Student: The target is a bacterial mRNA interferase: MHKEARRGDIWYVDWSPGRGSEQTGLRPAVIIQTDAANCNPRYPNTIVLTISTKGKAVPFHVPVNPSGGNGLQEKSFVKCEQILTISKERLIRRAGCLDDEQMEVVAAAIRRVLET

The starting antibody Fv is: VH: EVKLVESGGGLVQPGGSRKLSCAASGFTFSDYHMAWVRQAPGKGPEWVAFIKDDGGLKYYADTVTGRFTISRENAKNTLYLEMSSLRSEDTAMYYCARIDFYITPVGVMDYWGQGTSVTVSS VL: DVVMTQTPLSLPVSLGDQASISCRSSQSLLAENLGNVLHWYLQKPGQSPKLLIYKASNRFSGVPDRFSGSGSGTDFTLKISRVEAEDLGVYFCSQTLQYPWTFGGGTKLEIK

Here is the predicted structure of the unmutated complex.
């Protein structure tokens, strides 16, 4: 049972804007934080990229087709410019993971966006 | 077989307090988020509270916020609802429900207990 | 809050009839990668609600195929192709897309 978030995982995240909001924004995200921090129970946060079905033709929106391995239901985009630190408590359910090849494309896009 | 058994209800005066329990069996309790839902006589259900599987995230309906506290003891397979400052409009059958996130990531209350009755009457 | 409105409030039928129950939400329940976050329950007299349909059209385990759900966005329908005695009770629609989770007021399916 994988209850810990690991790099490359896709999780459904509770994106409740503004706390006490009447709206729950349950949306998928991919974990990009190193597993040394993800698997450390004393570190409460992780780092994600948002996933949505609304992508643009830009190099840092990485297309991902639905698969049994990634748990997505629609053609989606990993938005590599939308880098967010969130509390691990907001991780509601694991959907699956990106494969190694897709994670390398995502990693390259992150490096491009951050100029590293 | 999934089984949820609520207890702790009864007659309470306005302003009083109660602690409800829900005993779970037939599934790995710590793998599931849980909810409390209530139903006043002759009305539709009203969601009361949500708790994440590890207890780390909790949400409440506005009608109970500040008065009710949801909690869980995973080692005892038990869900709780502490109710204080009770009002006549809190009179209802109180159900615990399992939230299944495995058949759908949205979550759905797939199994409900039989309920425990709380009556707030002066 | 998402308001769930069911019609009719009462639906008298004869056994073997087709029954159709409507649920309308005040906001769209269609969400990316989640589909339509609308569920249907049956509450028989003296019992707690039992899940029938999740995500508008998926039958829960053990639910007969005479039950079907349809609709999208704000308008949803539950159909029973041939009503049996065990189908009698109150039907509720429910959404779990956003907090607070809300339910319709119910439709009582009863014998003429």
């Amino acid at each position: 049972m994988h209850k810990e978030a690991r790099r490359g995982d896709i999780w459904y995240v509770d994106w409740s804007p503004g706390r006490g909001s009447e709206q729950t924004g349950l949306r998928p995200a991919v974990i990009i934080q190193t597993d040394a921090a993800n698997c450390n129970p004393r570190y409460p946060n992780t780092i994600v990229l948002t996933i949505s079905t609304k992508g643009k033709a830009v190099p840092f929106h990485v297309p991902v087709n639905p698969s049994g391995g990634n748990g997505l239901q629609e053609k989606s985009f990993v938005k590599c410019e939308q880098i967010l630190t969130i509390s691990k408590e907001r991780l509601i359910r694991r959907a699956g993971c990106l494969d190694d090849e897709q994670m390398e494309v995502v990693a390259a896009a992150i490096r491009r966006v951050l100029e590293t | 077989e999934v089984k949820l058994v609520e207890s702790g209800g009864g007659l309470v005066q306005p302003g009083g307090s109660r602690k409800l329990s829900c005993a779970a069996s037939g599934f790995t309790f710590s793998d599931y988020h849980m909810a409390w839902v209530r139903q006043a006589p002759g009305k539709g259900p009203e969601w009361v509270a949500f708790i994440k599987d590890d207890g780390g995230l909790k949400y409440y309906a506005d009608t109970v916020t500040g008065r009710f506290t949801i909690s869980r003891e995973n080692a005892k397979n038990t869900l709780y609802l502490e109710m204080s400052s009770l009002r006549s409009e809190d009179t209802a059958m109180y159900y615990c429900a399992r939230i299944d996130f495995y058949i759908t990531p949205v979550g759905v209350m797939d199994y409900w207990g039989q309920g425990t009755s709380v009556t707030v009457s002066s | 809050d998402v308001v769930m409105t069911q019609t009719p409030l009462s639906l008298p039928v004869s056994l073997g009839d087709q029954a159709s129950i409507s649920c309308r939400s005040s906001q769209s329940l269609l969400a990316e990668n989640l589909g339509n976050v609308l569920h249907w329950y049956l509450q028989k007299p003296g019992q707690s609600p039992k899940l029938l349909i999740y995500k508008a059209s998926n039958r829960f385990s053990g639910v007969p195929d005479r039950f079907s759900g349809s609709g999208s966005g704000t308008d949803f329908t539950l159909k029973i192709s041939r009503v049996e005695a065990e189908d009698l009770g109150v039907y509720f629609c429910s959404q779990t897309l956003q907090y607070p989770w809300t339910f319709g007021g119910g439709t009582k399916l009863e014998i003429k």

Tutor: All structures and outcomes here are computed predictions, and none has been checked by experiment.

Student: Numbering each chain sequentially, what does heavy V108P do?

Tutor: It is predicted to be neutral, so the starting design stays. Neither valine nor proline at this CDR-H3 position keeps contact with the target. Elsewhere, heavy Tyr59 settles against target Ser16, without a clear benefit.

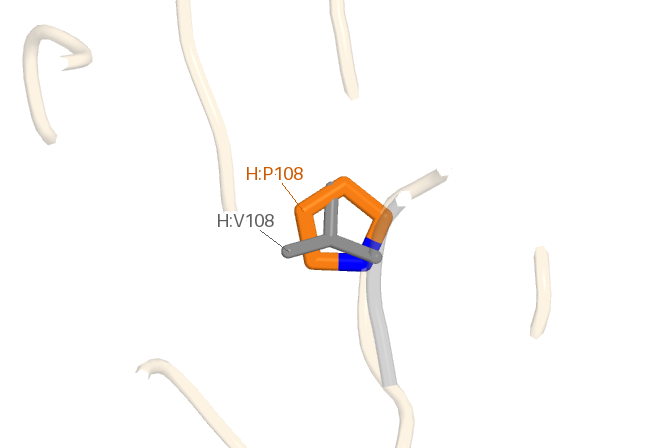
Heavy V108P, with no target residue near enough to draw; close-ups show old side chains in gray, new ones in orange and target residues in blue. The close-ups each come from a single predicted structure, whose polar contacts are dashed; the text counts only contacts that most of the models share.

Student: What about light L97F?

Tutor: Predicted binding is unchanged, and the mutation is not kept. Leucine in CDR-L3 only grazes target Thr24, and the larger phenylalanine does no more.

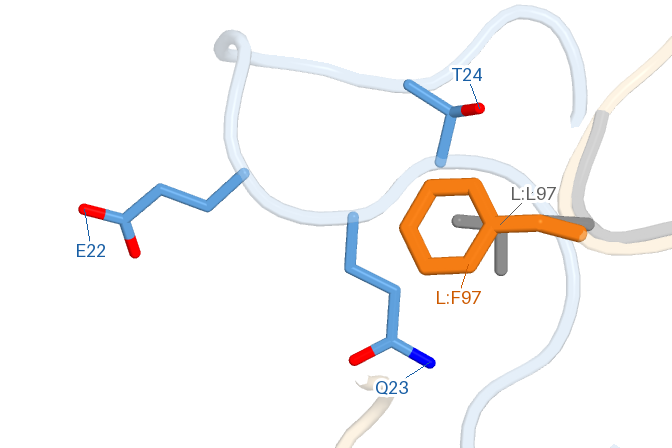
Light L97F with target Glu22, Gln23 and Thr24.

Student: And heavy F101L together with light E32T?

Tutor: That variant comes out far behind and is dropped. Heavy Phe101 in CDR-H3 rests against target Ile92 and Arg93, with a backbone hydrogen bond to Arg93. Light Glu32 in CDR-L1 lies against target Thr53 and hydrogen-bonds to it. The variant cannot be placed reliably, so its contacts are unknown. The shorter threonine may fail to reach Thr53, but either mutation could be responsible.

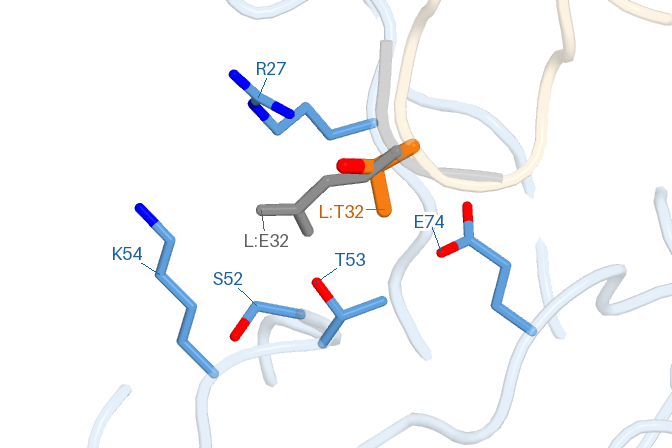
Light E32T with target Arg27, Ser52, Thr53, Lys54 and Glu74.

Student: How does heavy K52E with heavy F101W fare?

Tutor: Predicted binding is greatly reduced, again with no trustworthy pose, so the starting design remains. Heavy Lys52 in CDR-H2 lies against target Glu89 and Ile92 and hydrogen-bonds to the backbone of Leu91. Glutamate there would put a negative charge beside Glu89, a plausible source of repulsion. Tryptophan might also crowd position 101, and the effects cannot be separated.

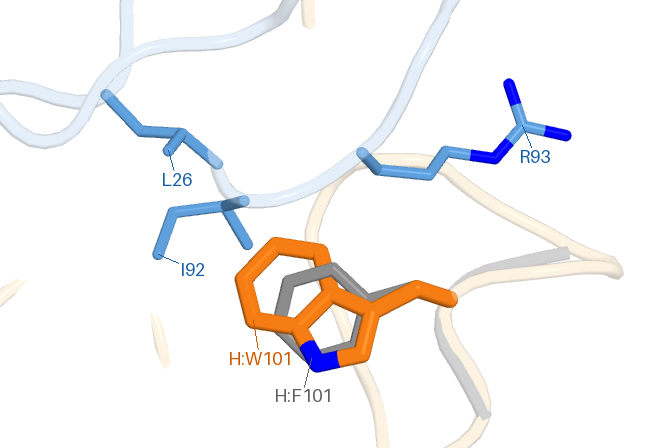
Heavy F101W, laid onto the earlier design's pose, with target Leu26, Ile92 and Arg93.

Student: What happens with heavy F101M and heavy V106A?

Tutor: The pair is predicted to be beneficial and becomes the best design so far. Methionine keeps the backbone hydrogen bond and packing with target Arg93, though not the packing with Ile92. Alanine, like valine, only brushes target Leu26. Meanwhile, heavy Lys52 gains a hydrogen bond to the backbone of target Glu89, and light Asn33 meets target Pro28. A flexible methionine and a smaller neighbor may let the loops settle better, but neither mutation can be credited alone.

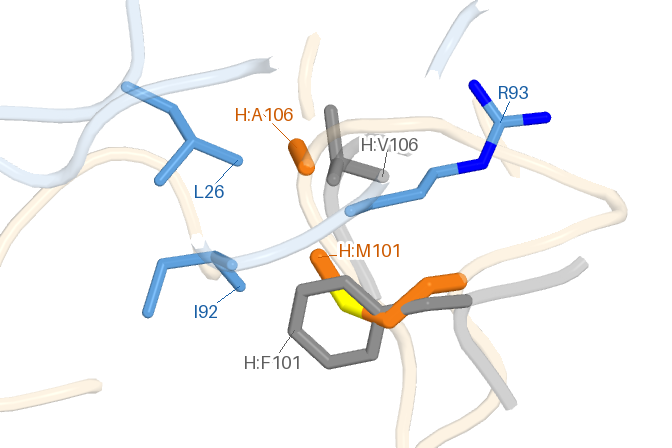
Heavy F101M and V106A with target Leu26, Ile92 and Arg93.

Student: What comes of adding heavy D31G and heavy P105F?

Tutor: Predicted binding is reduced, and both are discarded. Position 31 in CDR-H1 has no lasting target contact in this comparison, as aspartate or glycine. Heavy Pro105 sits against target Tyr12, while phenylalanine also reaches Arg93 and Ala95. However, light Asn33 loses its packing against Tyr12. The big ring may disturb that shared site, or the mutations may loosen their loops, since one removes a proline and the other adds a glycine.

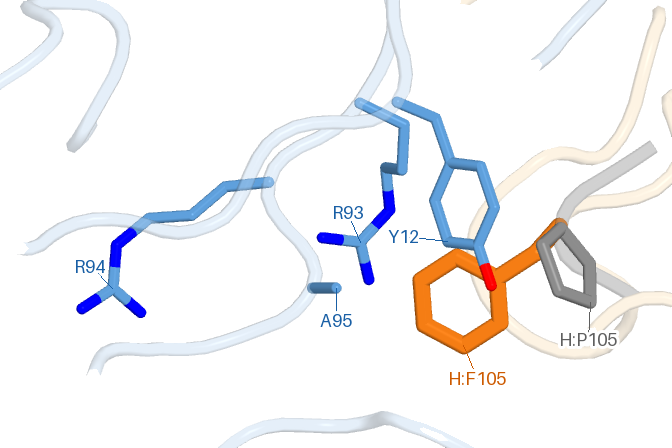
Heavy P105F with target Tyr12, Arg93, Arg94 and Ala95.

Student: What about heavy D54T by itself?

Tutor: It comes out ahead in the prediction and is carried forward. The aspartate in CDR-H2 makes no stable contact, whereas threonine hydrogen-bonds to target Glu89. Heavy Lys52 also gains a salt bridge with Glu89. Replacing a negative charge with a hydroxyl donor probably makes this loop a better partner for that acidic side chain.

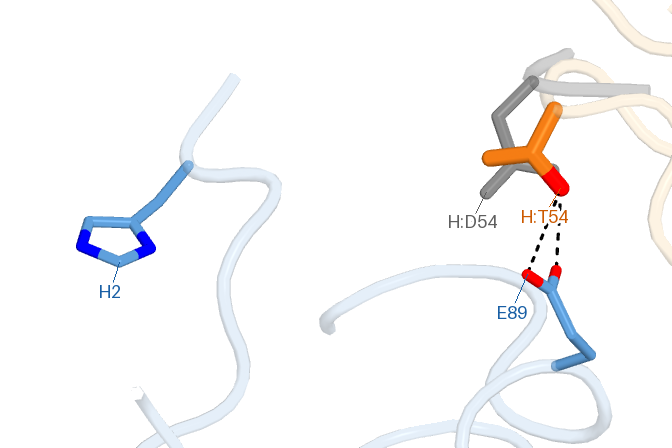
Heavy D54T with target His2 and Glu89.

Student: And heavy H33N?

Tutor: The predicted effect is neutral, so histidine stays. Heavy His33 in CDR-H1 leans on target Ile92 and hydrogen-bonds to its backbone, and asparagine gives up both. New contacts may compensate: heavy Asp31 meets target Met1, heavy Pro105 meets target Arg93, and the backbone of heavy Tyr102 hydrogen-bonds to Arg93.

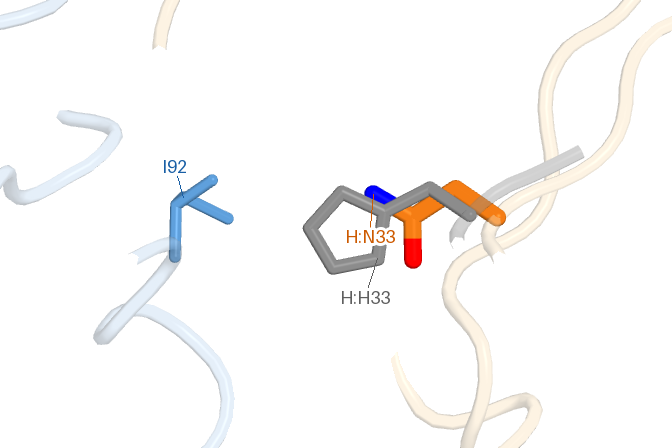
Heavy H33N with target Ile92.

Student: Does heavy I103L change anything?

Tutor: It comes out level with the best design so far and is set aside. Neither isomer engages the target from this part of CDR-H3. Heavy His33 loses its packing against target Ile92, at no evident cost.

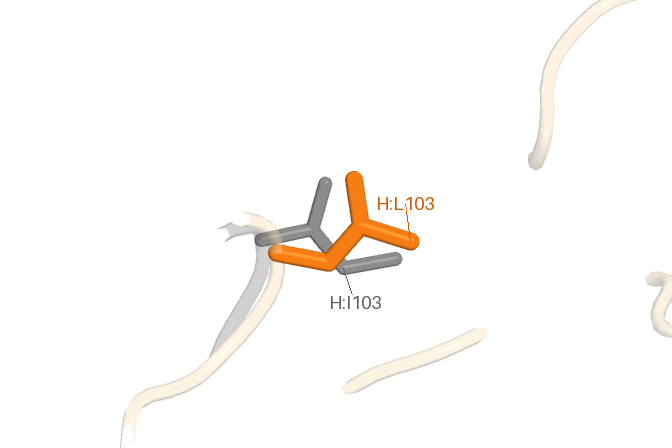
Heavy I103L, with no target residue near enough to draw.

Student: How about heavy D53E with light Y99S?

Tutor: This combination is predicted to be deleterious and is not kept. Heavy Asp53 makes glancing contact with target Lys3, which glutamate loses. Light Tyr99 in CDR-L3 rests against target Ser16, while serine merely skims Gln23. Heavy Tyr59 also loses its packing with Ser16, and light Asn33 with target Pro28, although heavy Asp31 gains contact with target Met1. Losing aromatic cover around Ser16 is a possible cause, but the heavy mutation may contribute.

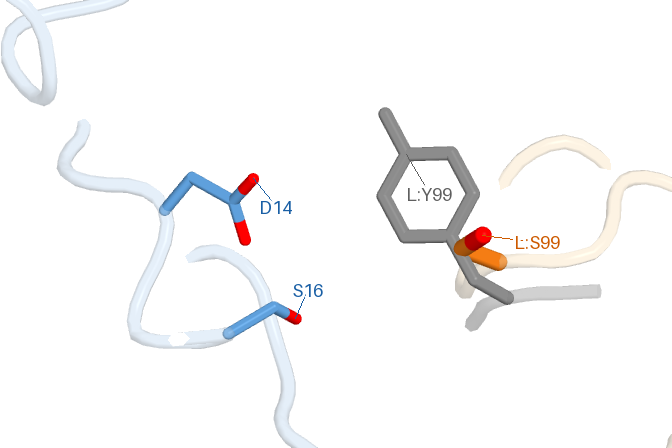
Light Y99S with target Asp14 and Ser16.

Student: What do heavy T54V and heavy L57I do together?

Tutor: They come out behind, and the best design so far stands. Valine resembles threonine in shape but has no hydroxyl, so it loses the hydrogen bond to target Glu89 and only brushes Lys3. Heavy Leu57 lightly touches target Asp14, Glu89 and Ile92, whereas isoleucine presses against Glu89. Heavy Lys52 loses its salt bridge and packing with Glu89, and heavy Tyr59 its hydrogen bond to the target Ser16 backbone. Taken together, this suggests that Glu89 prefers polar partners to hydrocarbon ones.

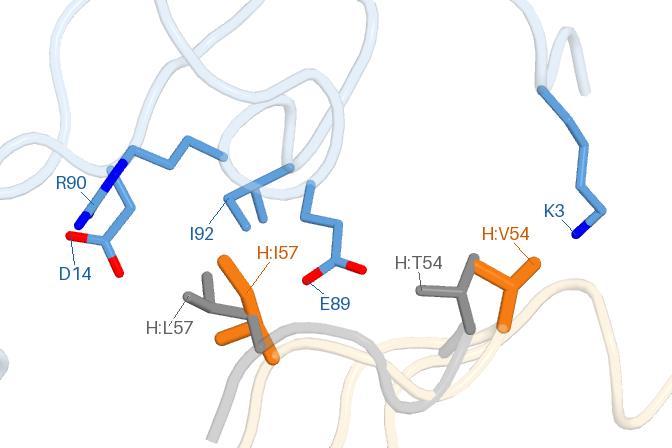
Heavy L57I and T54V with target Lys3, Asp14, Glu89, Arg90 and Ile92.

Student: And light L97V?

Tutor: Predicted binding stays about the same, so leucine remains. Valine nestles against target Thr24, which leucine does not consistently reach in this design. With phenylalanine also neutral, this position seems to care little which of these hydrophobic side chains it carries.

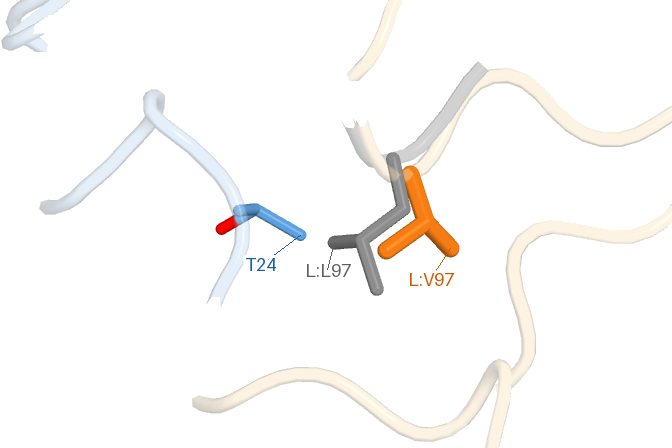
Light L97V with target Thr24.

Student: What is the result of heavy G56S with light L34F?

Tutor: The prediction puts it far behind, and it is dropped. Serine, like glycine, just grazes target Glu89. Phenylalanine in CDR-L1 lies against target Tyr12 and Leu26, as leucine does. The losses appear elsewhere: the heavy Lys52 salt bridge and heavy Thr54 hydrogen bond to Glu89 disappear, as does the heavy Tyr59 bond to the target Ser16 backbone. Serine might reshape CDR-H2, or the ring might shift the whole antibody; the contacts do not say which.

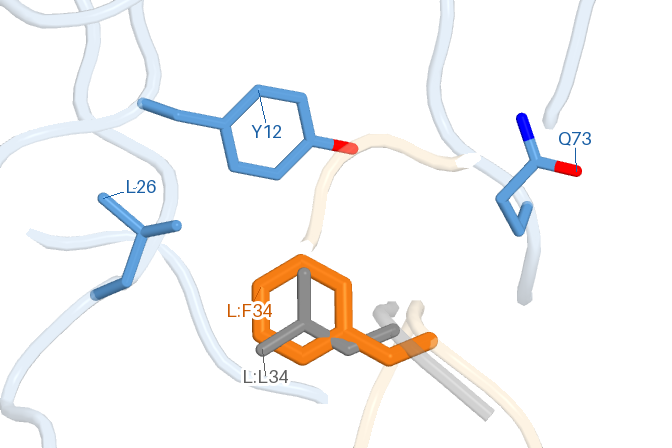
Light L34F with target Tyr12, Leu26 and Gln73.

Student: What does heavy G56Y do alone?

Tutor: It is predicted to be neutral and is not adopted. Tyrosine lies against target Glu89, which glycine hardly reaches. Heavy Thr54 gains packing there too, and the light Asn33 backbone hydrogen-bonds to target Gln73, while heavy His33 loses packing with target Ile92. Position 56 evidently has room for a side chain. That casts some suspicion on light L34F in the previous variant, although serine could behave differently from tyrosine.

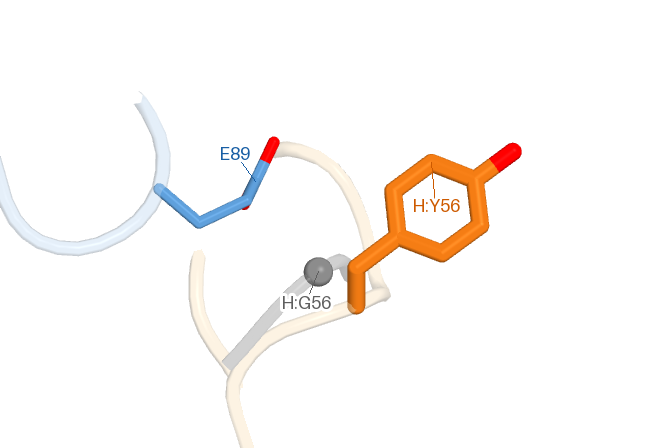
Heavy G56Y with target Glu89.

Student: What about heavy Y59N?

Tutor: The prediction shows no clear change, and tyrosine is retained. Heavy Tyr59 in CDR-H2 covers target Asp14 and Ser16, hydrogen-bonding to Asp14 and the Ser16 backbone. Asparagine keeps only a faint touch on Asp14. Heavy Leu57 now rests against Asp14 and may make up some of the loss, but the contacts do not fully explain such tolerance.

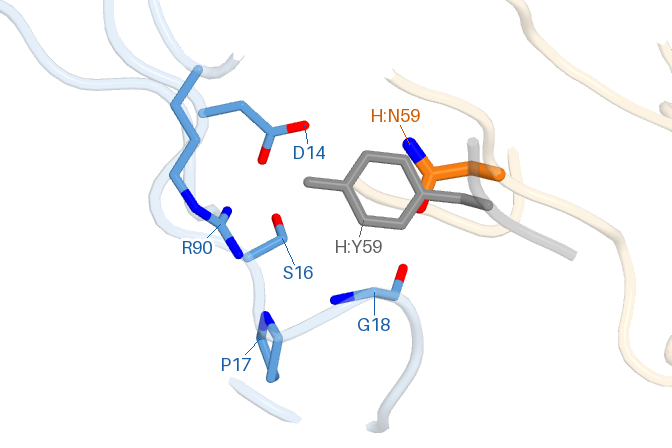
Heavy Y59N with target Asp14, Ser16, Pro17, Gly18 and Arg90.

Student: And heavy V108P, this time on the best design so far?

Tutor: Predicted binding is improved, and the mutation is kept. Position 108 still has no direct hold on the target, but backbone hydrogen bonds appear from heavy Tyr102 to target Arg93 and from light Asn33 to target Gln73. Proline may steady CDR-H3 in a useful shape. Since it is neutral in the starting design, its value seems to depend on the mutations already present.

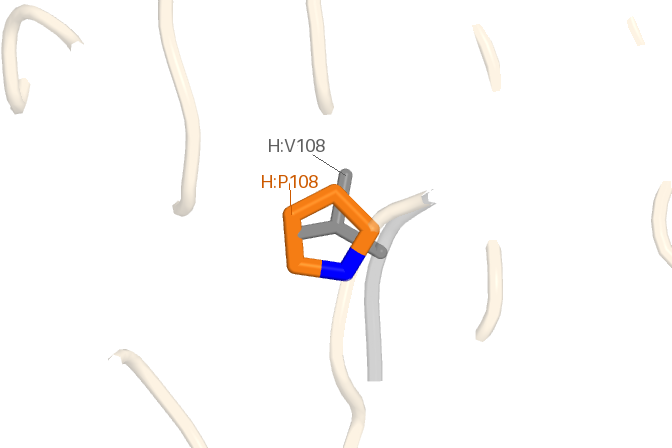
Heavy V108P in this background, with no target residue near enough to draw.

Student: Which design is best overall?

Tutor: The one carrying heavy D54T, F101M, V106A and V108P, with the light chain unchanged. It comes out far ahead of the start in the prediction, with a confidently modelled interface.

Its sequence is: VH: EVKLVESGGGLVQPGGSRKLSCAASGFTFSDYHMAWVRQAPGKGPEWVAFIKDTGGLKYYADTVTGRFTISRENAKNTLYLEMSSLRSEDTAMYYCARIDMYITPAGPMDYWGQGTSVTVSS VL: DVVMTQTPLSLPVSLGDQASISCRSSQSLLAENLGNVLHWYLQKPGQSPKLLIYKASNRFSGVPDRFSGSGSGTDFTLKISRVEAEDLGVYFCSQTLQYPWTFGGGTKLEIK

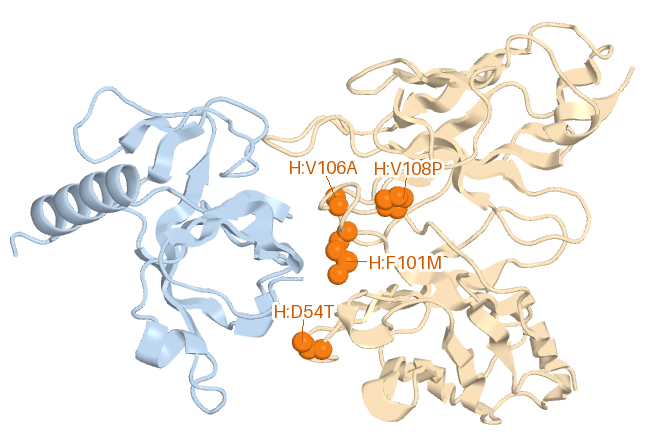
The whole final complex, with the target in pale blue, the binder in pale orange and side chains that differ from the start as orange spheres.

Student: So what does this target want from a binder?

Tutor: Around target Glu89, the predictions favor a positive charge and a hydroxyl donor, supplied by heavy Lys52 and Thr54. Target Arg93 takes backbone hydrogen bonds from heavy Met101 and Tyr102, plus packing from the flexible methionine. That loop does best with a small Ala106 and a rigid Pro108. Target Lys3 pairs with the acidic heavy Asp31 and Asp53 in the final model.

Target Tyr12 is met by compact nonpolar side chains, heavy Pro105 and light Leu34. Light Asn33 adds hydrogen bonds to target Tyr12, Gln73, Glu74 and Ser76, while the long, acidic light Glu32 reaches target Thr53 and Arg27. The predictions also lean toward keeping aromatic light Tyr99 near target Ser16. Heavy positions 33, 59 and 103 and light position 97 tolerate the replacements tried, as heavy position 56 tolerates tyrosine.

The predictions argue against a negative charge at heavy 52 or 54, losing the hydroxyl at heavy 54, shortening light Glu32, and bulky rings at heavy 105 or light 34. Apart from the aspartate at heavy 54, those warnings rest on paired mutations and are less certain. Extra contact alone is often not enough, and the predictions favor additions that preserve the polar network around target Glu89 and the snug fit at Tyr12.